# Side-chain swaps in a nanobody against a Burkholderia DUF3892 protein

The target was a DUF3892 domain-containing protein from Burkholderia.

Target sequence: MGARLTMAAIQQIRCIKRTGQSARHEAISHIGGISPSHGARWKMDIPYVISELEAGRREFFIVVDGQAAEVTVAETPDGHKYLKTTRDTATLDCLLCLPECL

Starting nanobody, numbered sequentially along the chain: QVQLQESGGGLVQAGGSLRLSCTTSGRTFDTLRVSWFRQAPGEEREFVGAISRVLGRTYYADSVKGRFTISRDNAKNTFYLQMNSLKTEDTAVYYCAAGNDAGYIGPEYVDYWGQGTQVTVSS

Predicted structure:
């Protein structure tokens, strides 16, 4: 019985990379942030992020008005998966409010 | 600054149950995961389990799986450790802890500690 117990890594999304000017989730190609322990920048593409969330290997959040907002996987009626937050509205994807990754 | 305050410790007979509470204050992004640790006299602090504030995912040490349950009440900024089927080897000071974004279970990865609450399980 030797497997070391591990927990999902928790990461703050601080920036996005866009592929266009859409006001929708489909405009986001990557998310990114800064590791708090080492200051290293990280960037991950959306399919990878979805895979990590669904496997339980990572959790992600954004900060809105000084509070954490959960990032989860959502699905369009035609089956396309995307990221959303608990602060999203019918007309606003909060991830699109983040600055561009450098 | 994050503060963590445990309560609910006490004396209970083996086979009994006890519920501990951990109330947090400060920024929610500093308590995105709350863990429970315990320390018996002369021992190192041992991971018991954890829960994420936002997604509610739980994790348990093998020694407590099936007997202990961690839950949360985000509106009250409170996390709970329900301990059932208690054994004398569960006797320890129990600590609420926060931090550990990388997901390792060692106490050296904890950013914030509570004061601890004594749990004593008698035979």
């Amino acid at each position: 019985m030797g497997a070391r117990l591990t927990m999902a890594a928790i990461q703050q999304i601080r920036c996005i990379k866009r592929t266009g000017q859409s006001a929708r989730h489909e405009a986001i190609s990557h998310i990114g942030g800064i590791s708090p322990s080492h200051g290293a920048r990280w960037k991950m593409d959306i399919p990878y992020v979805i895979s990590e969330l669904e496997a339980g290997r990572r959790e992600f959040f954004i900060v809105v008005d000084g509070q954490a907002a959960e990032v989860t996987v959502a699905e369009t009626p035609d089956g396309h998966k995307y990221l959303k937050t608990t602060r999203d509205t019918a007309t606003l994807d909060c991830l699109l409010c983040l600055p561009e990754c450098l | 600054q994050v503060q963590l305050q445990e309560s609910g410790g006490g004396l209970v007979q083996a086979g009994g149950s006890l519920r501990l509470s951990c109330t947090t204050s400060g920024r929610t992004f500093d308590t995105l995961r709350v863990s429970w640790f315990r320390q018996a006299p002369g021992e190192e602090r041992e991971f018991v389990g954890a829960i994420s504030r936002v997604l509610g995912r739980t994790y348990y040490a093998d020694s407590v799986k099936g007997r202990f349950t961690i839950s949360r009440d985000n509106a009250k900024n409170t996390f709970y450790l329900q301990m059932n089927s208690l054994k004398t080897e569960d006797t320890a000071v129990y600590y609420c802890a926060a931090g550990n974004d990388a997901g390792y279970i060692g106490p050296e990865y904890v950013d914030y500690w509570g004061q601890g609450t004594q749990v004593t399980v008698s035979s």

All structures and binding effects described here were predicted by computation, and none was measured.

## T28I, L55F and I105S

With T28I, L55F and I105S, the nanobody was predicted to bind more tightly than the starting design. In CDR2, Leu55 had rested against target Glu59 and Glu70. The larger Phe55 kept both and also reached Ile10, Phe60 and Phe61, nonpolar strand residues that suit an aromatic ring.

The other swaps gave up contacts. Ile28 in CDR1 lost the hydrogen bonds from Thr28 to target Gln67 and the Ala68 backbone. In CDR3, Ile105 had packed against target Leu5 and Met7, whereas Ser105 only grazed Arg4 and Met7. The ring may have outweighed these losses, but no swap was isolated. All three were carried forward, and this candidate became the reference, the best design so far.

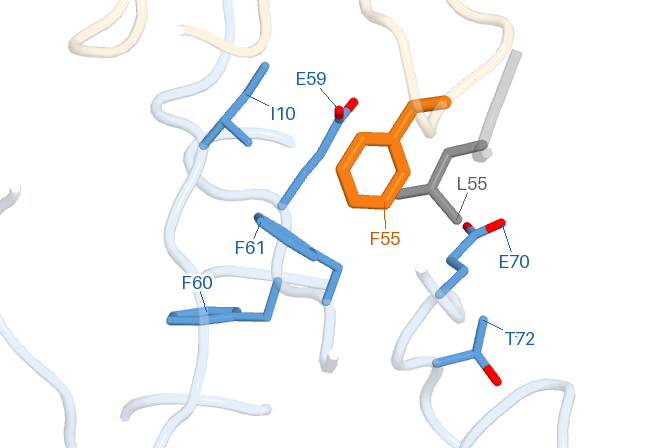
L55F beside target Ile10, Glu59, Phe60, Phe61 and Glu70, with the old side chain gray, the new one orange and target residues blue. Only one of the repeated predictions is pictured each time, with dashes for its possible hydrogen bonds; the text goes by what most predictions agree on, which may be fewer bonds.

## S105R

The S105R candidate was expected to show far weaker binding than the reference. Ser105 had lightly touched target Arg4 and Met7, but with arginine no reliable complex emerged. A long, positive side chain may have been crowded there or repelled by Arg4. Serine stayed.

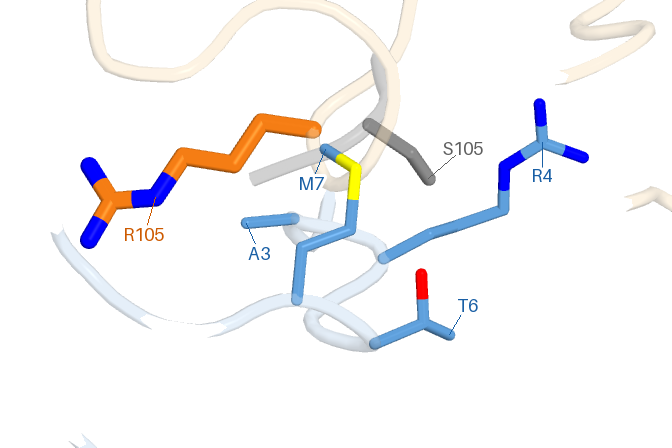
S105R laid onto the earlier design's pose, near target Ala3, Arg4, Thr6 and Met7.

## R33V, G103L and Y104L

Together, R33V, G103L and Y104L sharply weakened predicted affinity. In CDR1, Arg33 had lain against target Met7 and Ile10 and hydrogen-bonded to the Ala8 backbone. In CDR3, Gly103 had paired its backbone with that of target Met7, and Tyr104 had contacted Ala3. The candidate could not be placed with confidence and was dropped. Losing arginine's reach or adding bulk at the glycine could each have contributed.

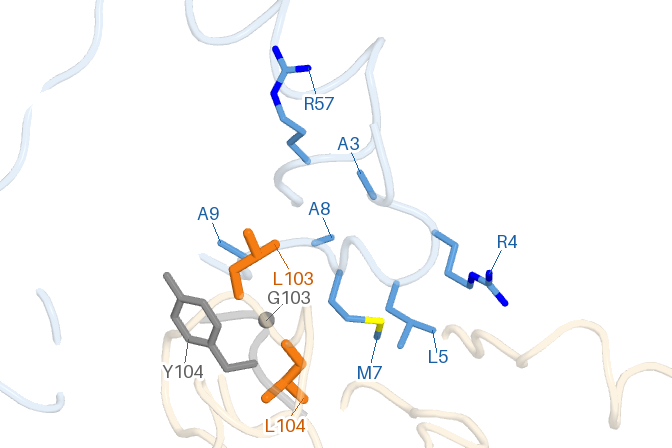
G103L and Y104L, with target residues including Ala3, Arg4, Leu5, Met7 and Ala8.

## F55L, S105T and G106D

The combination of F55L, S105T and G106D seemed to hurt modelled binding severely. It removed the ring that reached target Ile10, Phe60 and Phe61, and enlarged two CDR3 residues that had skimmed target Arg4. Aspartate might in principle attract that arginine, but no dependable arrangement was found, leaving the cause unresolved. The reference stood.

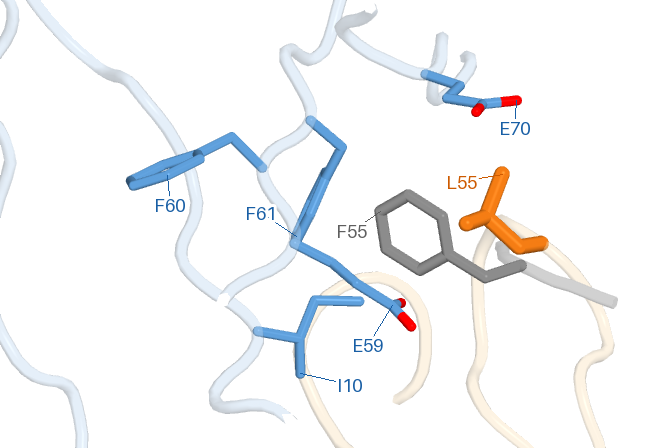
F55L with target Ile10, Glu59, Phe60, Phe61 and Glu70.

## F55L, S105T and E108G

The predicted interaction suffered with F55L, S105T and E108G. Leu55 retained only target Glu59 and Glu70, and Gly108 in CDR3 lost glutamate's faint contact with target Gly2. Thr105 gained packing and a hydrogen bond at target Leu5, yet the candidate was still set aside. Its loss was milder than the previous candidate's, suggesting that G106D was harder to accommodate than E108G.

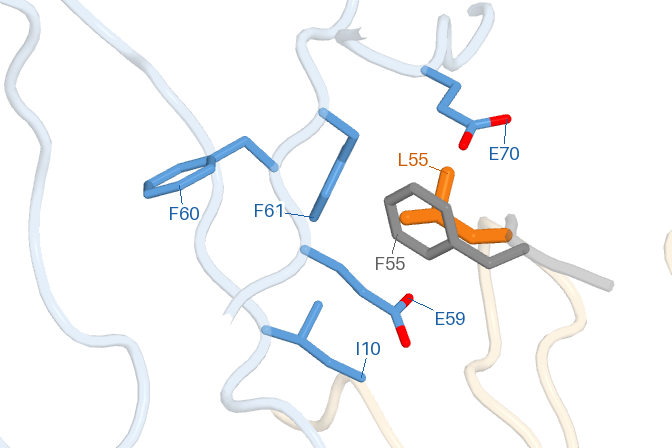
F55L among target Ile10, Glu59, Phe60, Phe61 and Glu70.

## S105P

With S105P, the nanobody was predicted to bind much more loosely. Serine's marginal contacts with target Arg4 and Met7 did not explain so large a loss, and the new complex was too uncertain to inspect. Proline lacks a backbone NH and restricts the chain, so it may have distorted CDR3. It was not kept.

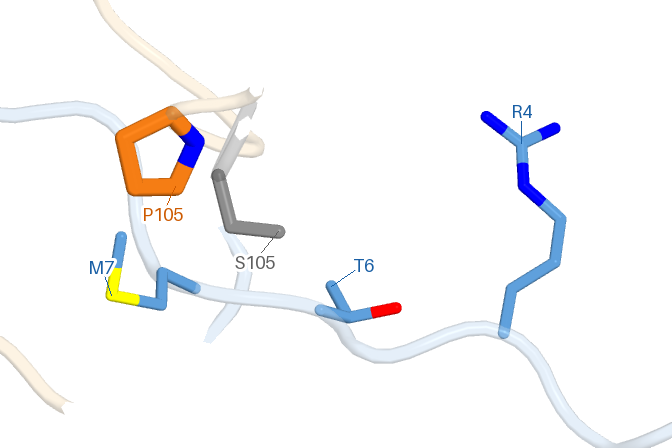
S105P near target Arg4, Thr6 and Met7.

## F55Y

The F55Y candidate was expected to show stronger binding than the reference. Tyr55 stayed against target Glu59 and Glu70, exchanged packing on Ile10, Phe60 and Phe61 for contact with Leu53, and hydrogen-bonded to the backbones of Phe60 and Val71. The added hydroxyl probably anchored the ring to polar groups in these strands, as neither leucine nor phenylalanine could. This candidate became the reference.

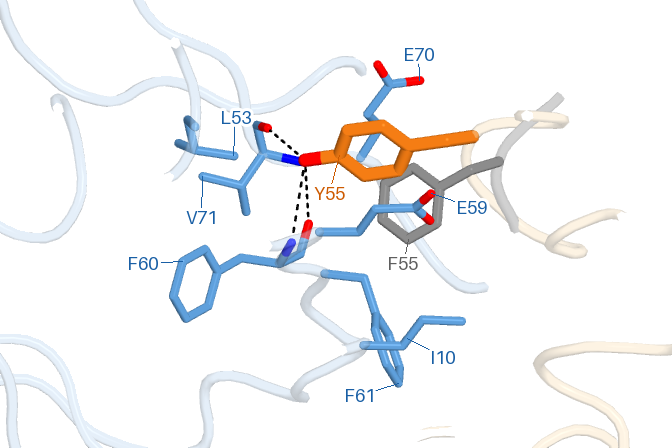
F55Y with target residues including Leu53, Glu59, Phe60, Glu70 and Val71.

## G103D

G103D greatly weakened computed affinity and was discarded. Gly103 had formed a main-chain hydrogen bond with target Met7, whereas the aspartate candidate had no well-defined binding position. Such a close approach between backbones may leave little room for a side chain, which would also fit the earlier candidate containing G103L.

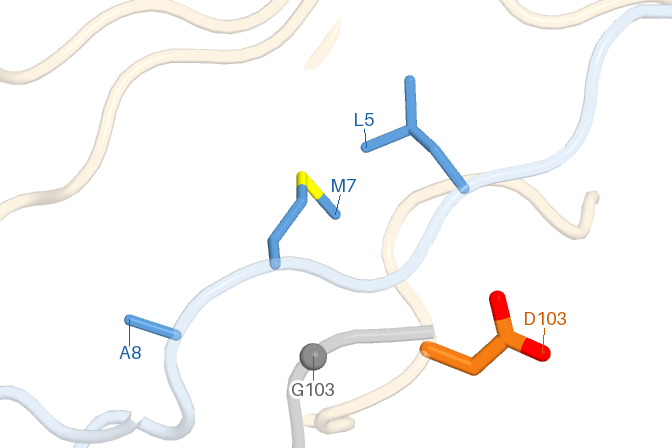
G103D laid onto the earlier design's pose, beside target Leu5, Met7 and Ala8.

## Y59L

Y59L appeared to do great harm to predicted binding. In CDR2, Tyr59 had packed against target Met7 and hydrogen-bonded to the Ala8 backbone. Leucine remained hydrophobic but offered neither a flat ring nor a hydroxyl, which may explain why no convincing complex formed. Tyrosine was retained.

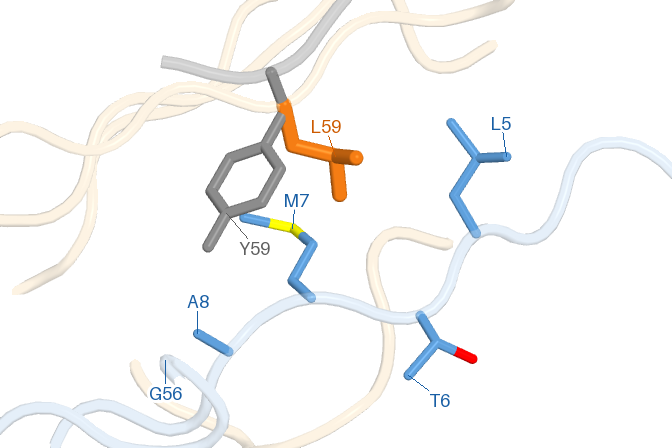
Y59L with target Leu5, Thr6, Met7, Ala8 and Gly56.

## L32K, Y59F and N100D

The modelled interaction suffered heavily with L32K, Y59F and N100D. Lysine put a charge where Leu32 in CDR1 had met the nonpolar target residues Ile10 and Phe61. Phe59 lacked the hydroxyl for bonding to target Ala8, and Asp100 added a charge where Asn100 in CDR3 had brushed target Met7. The resulting structure was unreliable and the effects could not be separated. None of the swaps was kept.

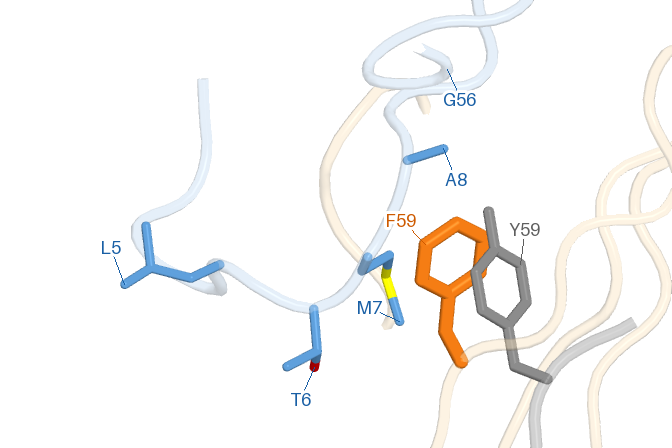
Y59F beside target Leu5, Thr6, Met7, Ala8 and Gly56.

## S105T

With S105T alone, the nanobody was predicted to bind more loosely. In the reference carrying Tyr55, Ser105 had settled against target Leu5, hydrogen-bonding to its backbone through both main chain and side chain. Thr105 packed against target Leu5 and Met7 but lost those bonds. Because threonine had bonded to Leu5 in an earlier candidate, its extra methyl group probably hindered the fit without ruling out such bonding. Serine stayed.

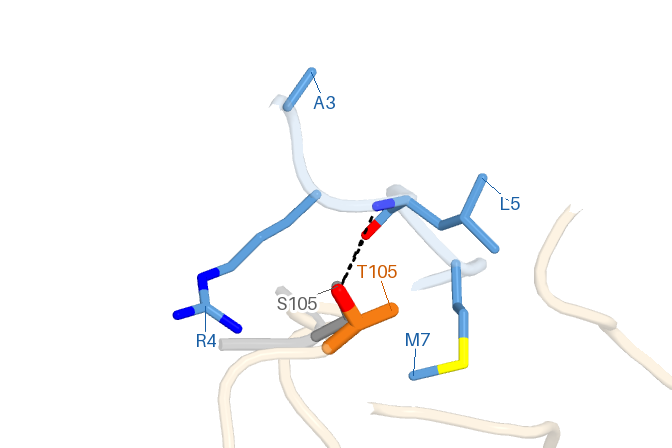
S105T with target Ala3, Arg4, Leu5 and Met7.

## N100I, A102L and Y104F

The candidate with N100I, A102L and Y104F, all in CDR3, was expected to show weaker binding than the reference. Ile100 traded a glancing contact with target Met7 for packing on Ser37, and Leu102 lost alanine's light touch on target Met7 and Ala9. Phe104, like the tyrosine, scarcely reached target Leu5 and Met7. The unchanged Asp101 also lost its backbone hydrogen bond with target Ile10, suggesting that the swaps had shifted the loop. The reference was retained.

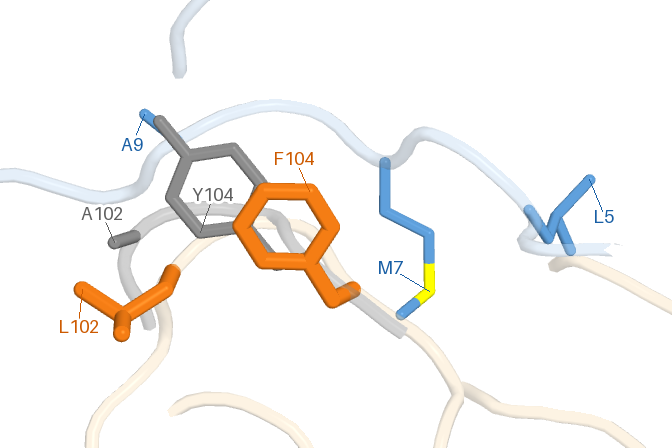
Y104F and A102L near target Leu5, Met7 and Ala9.

## V54E

V54E sharply reduced predicted affinity. Val54 in CDR2 had sat against target Phe61 and Glu70, so the swap would have put a negative charge beside a nonpolar ring and another carboxylate. That mismatch was a plausible cause, although the new contacts could not be established. Valine was kept.

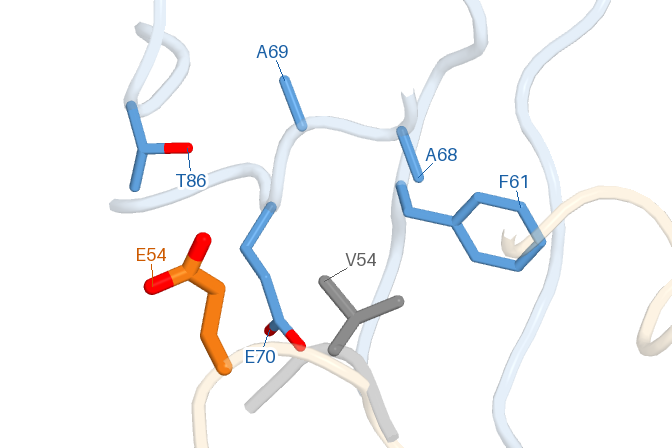
V54E with target Phe61, Ala68, Ala69, Glu70 and Thr86.

## S105P, P107S and Y109R

The CDR3 swaps S105P, P107S and Y109R seemed very damaging to modelled binding. Proline removed the NH and hydroxyl that Ser105 offered to target Leu5. Pro107 had only brushed target Arg4, and Tyr109 had made no lasting target contact. As with S105P alone, no trustworthy complex emerged, so that swap may have been enough to cause the loss. All three were dropped.

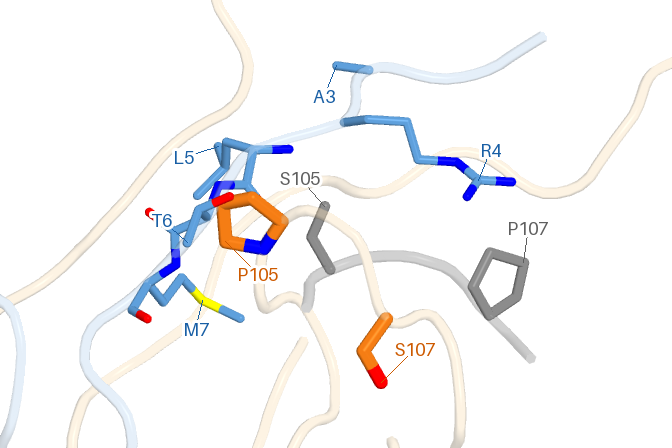
S105P and P107S laid onto the earlier design's pose, along target Ala3 through Met7.

## R33I

The predicted interaction suffered greatly with R33I, and the nanobody's placement became uncertain. Isoleucine could in principle suit target Met7 and Ile10, against which Arg33 had packed. It was shorter, however, and its side chain could not hydrogen-bond to the target's Ala8 backbone. Hydrophobicity alone was apparently insufficient, and arginine stayed.

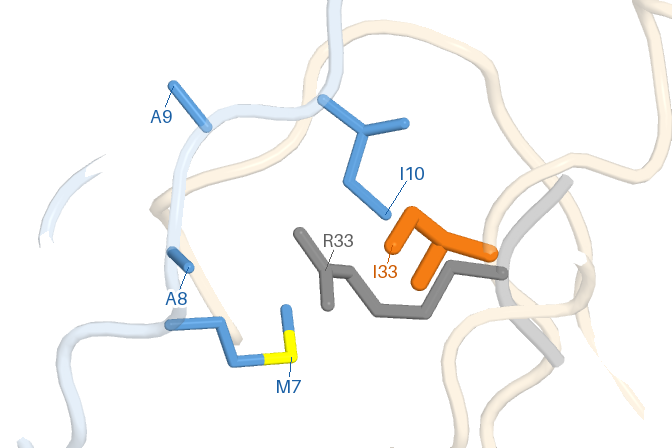
R33I beside target Met7, Ala8, Ala9 and Ile10.

## R33N

With R33N, the nanobody was predicted to bind far more loosely. Asparagine could donate hydrogen bonds, but was probably too short to reach target Ala8 while covering Met7 and Ile10. No clear binding geometry emerged, and the swap was discarded. Both single swaps here pointed to a need for arginine's combination of a long stem and a polar tip.

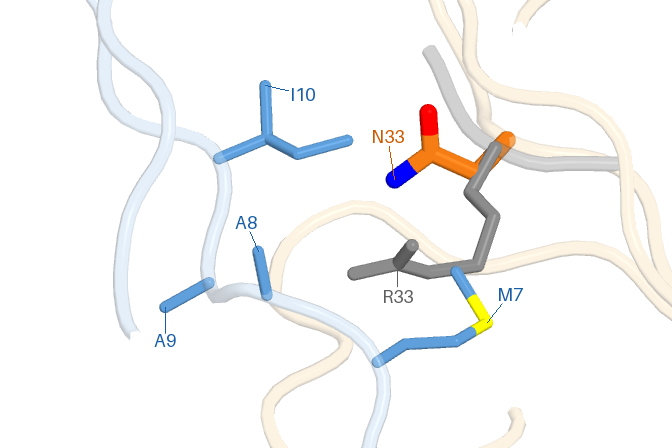
R33N with target Met7, Ala8, Ala9 and Ile10.

## Y59A

The Y59A candidate was expected to show much weaker binding than the reference. It yielded no credible complex and was not kept. A methyl group presumably could replace neither tyrosine's packing on target Met7 nor its bond to Ala8, in agreement with the result for leucine.

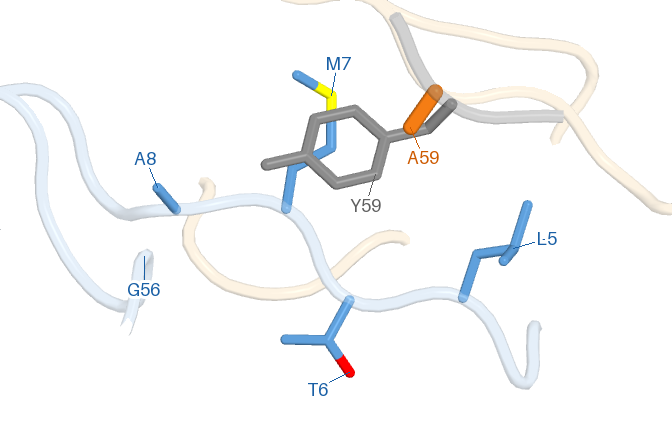
Y59A near target Leu5, Thr6, Met7, Ala8 and Gly56.

## S105G

S105G severely weakened computed affinity, leaving the complex poorly defined. Glycine kept a backbone NH but removed the side chain with which Ser105 had engaged target Leu5, and it may also have made CDR3 too flexible. Small size alone did not seem to explain the preference for serine, which was retained.

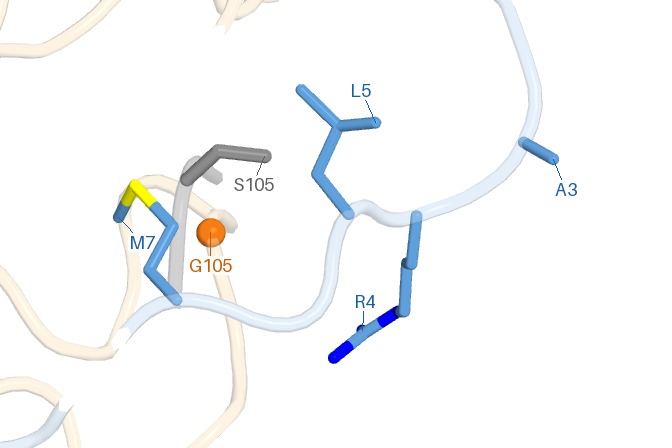
S105G beside target Ala3, Arg4, Leu5 and Met7.

## V54W, Y55D and Y59D

The CDR2 swaps V54W, Y55D and Y59D appeared to hurt predicted binding badly. Tryptophan added bulk where valine had met target Phe61 and Glu70. Asp55 replaced an anchored ring with a negative charge near target Glu59 and Glu70, while Asp59 removed the tyrosine that had engaged target Met7 and Ala8. Any of these could have contributed, and no reliable structure distinguished them. The reference stood.

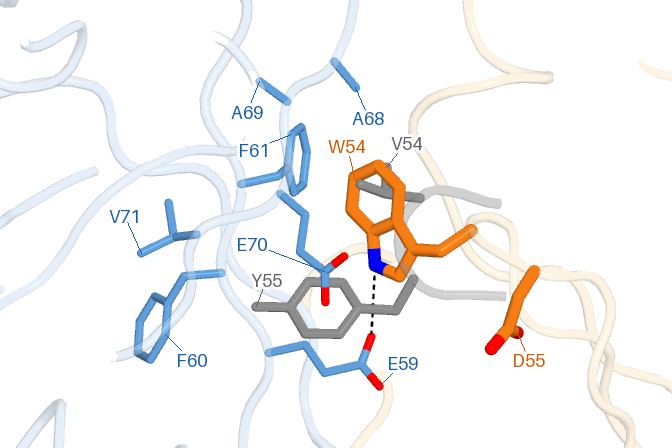
V54W and Y55D with target residues including Glu59, Phe60, Phe61, Glu70 and Val71.

## The design with T28I, L55Y and I105S

The best design overall was the F55Y candidate, which differed from the start by T28I, L55Y and I105S. Its predicted binding was far better than the starting nanobody's, although confidence in the modelled interface was only moderate.

Final sequence: QVQLQESGGGLVQAGGSLRLSCTTSGRIFDTLRVSWFRQAPGEEREFVGAISRVYGRTYYADSVKGRFTISRDNAKNTFYLQMNSLKTEDTAVYYCAAGNDAGYSGPEYVDYWGQGTQVTVSS

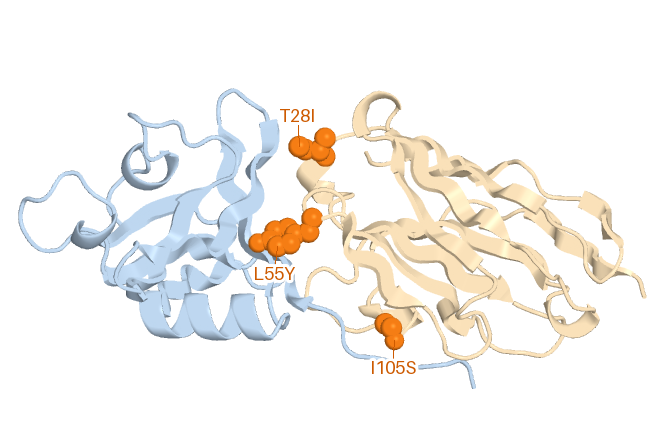
The whole final complex, with the target pale blue, the binder pale orange and side chains that differ from the start as orange spheres.

## What the target wanted from a binder

The predictions favored a binder that followed the target's backbone from Leu5 to Ile10. Binder Ser105, Gly103 and Asp101 made main-chain hydrogen bonds with target Leu5, Met7 and Ile10, respectively, while binder Arg33 and Tyr59 bonded to the Ala8 backbone and packed against Met7. The preferred side chains were a long hydrogen-bond donor at 33, a hydroxyl-bearing ring at 59, none at 103 and a small, unbranched, polar one at 105.

On the target's strands, the predictions favored tyrosine at binder position 55, the only swap shown to help on its own. Nonpolar binder residues Phe29, Leu32 and Val54 surrounded target Phe61. The final model also had salt bridges from binder Arg57 to target Glu59 and from binder Glu108 to target Arg4, but their value, like that of Ile28, was never isolated.

The predictions argued against shortening binder Arg33 or Tyr59, placing an acid at 54 or 103, and replacing Ser105 with arginine, proline, glycine or, less severely, threonine. Making CDR3 more hydrophobic at the expense of its backbone hydrogen bonds was also disfavored.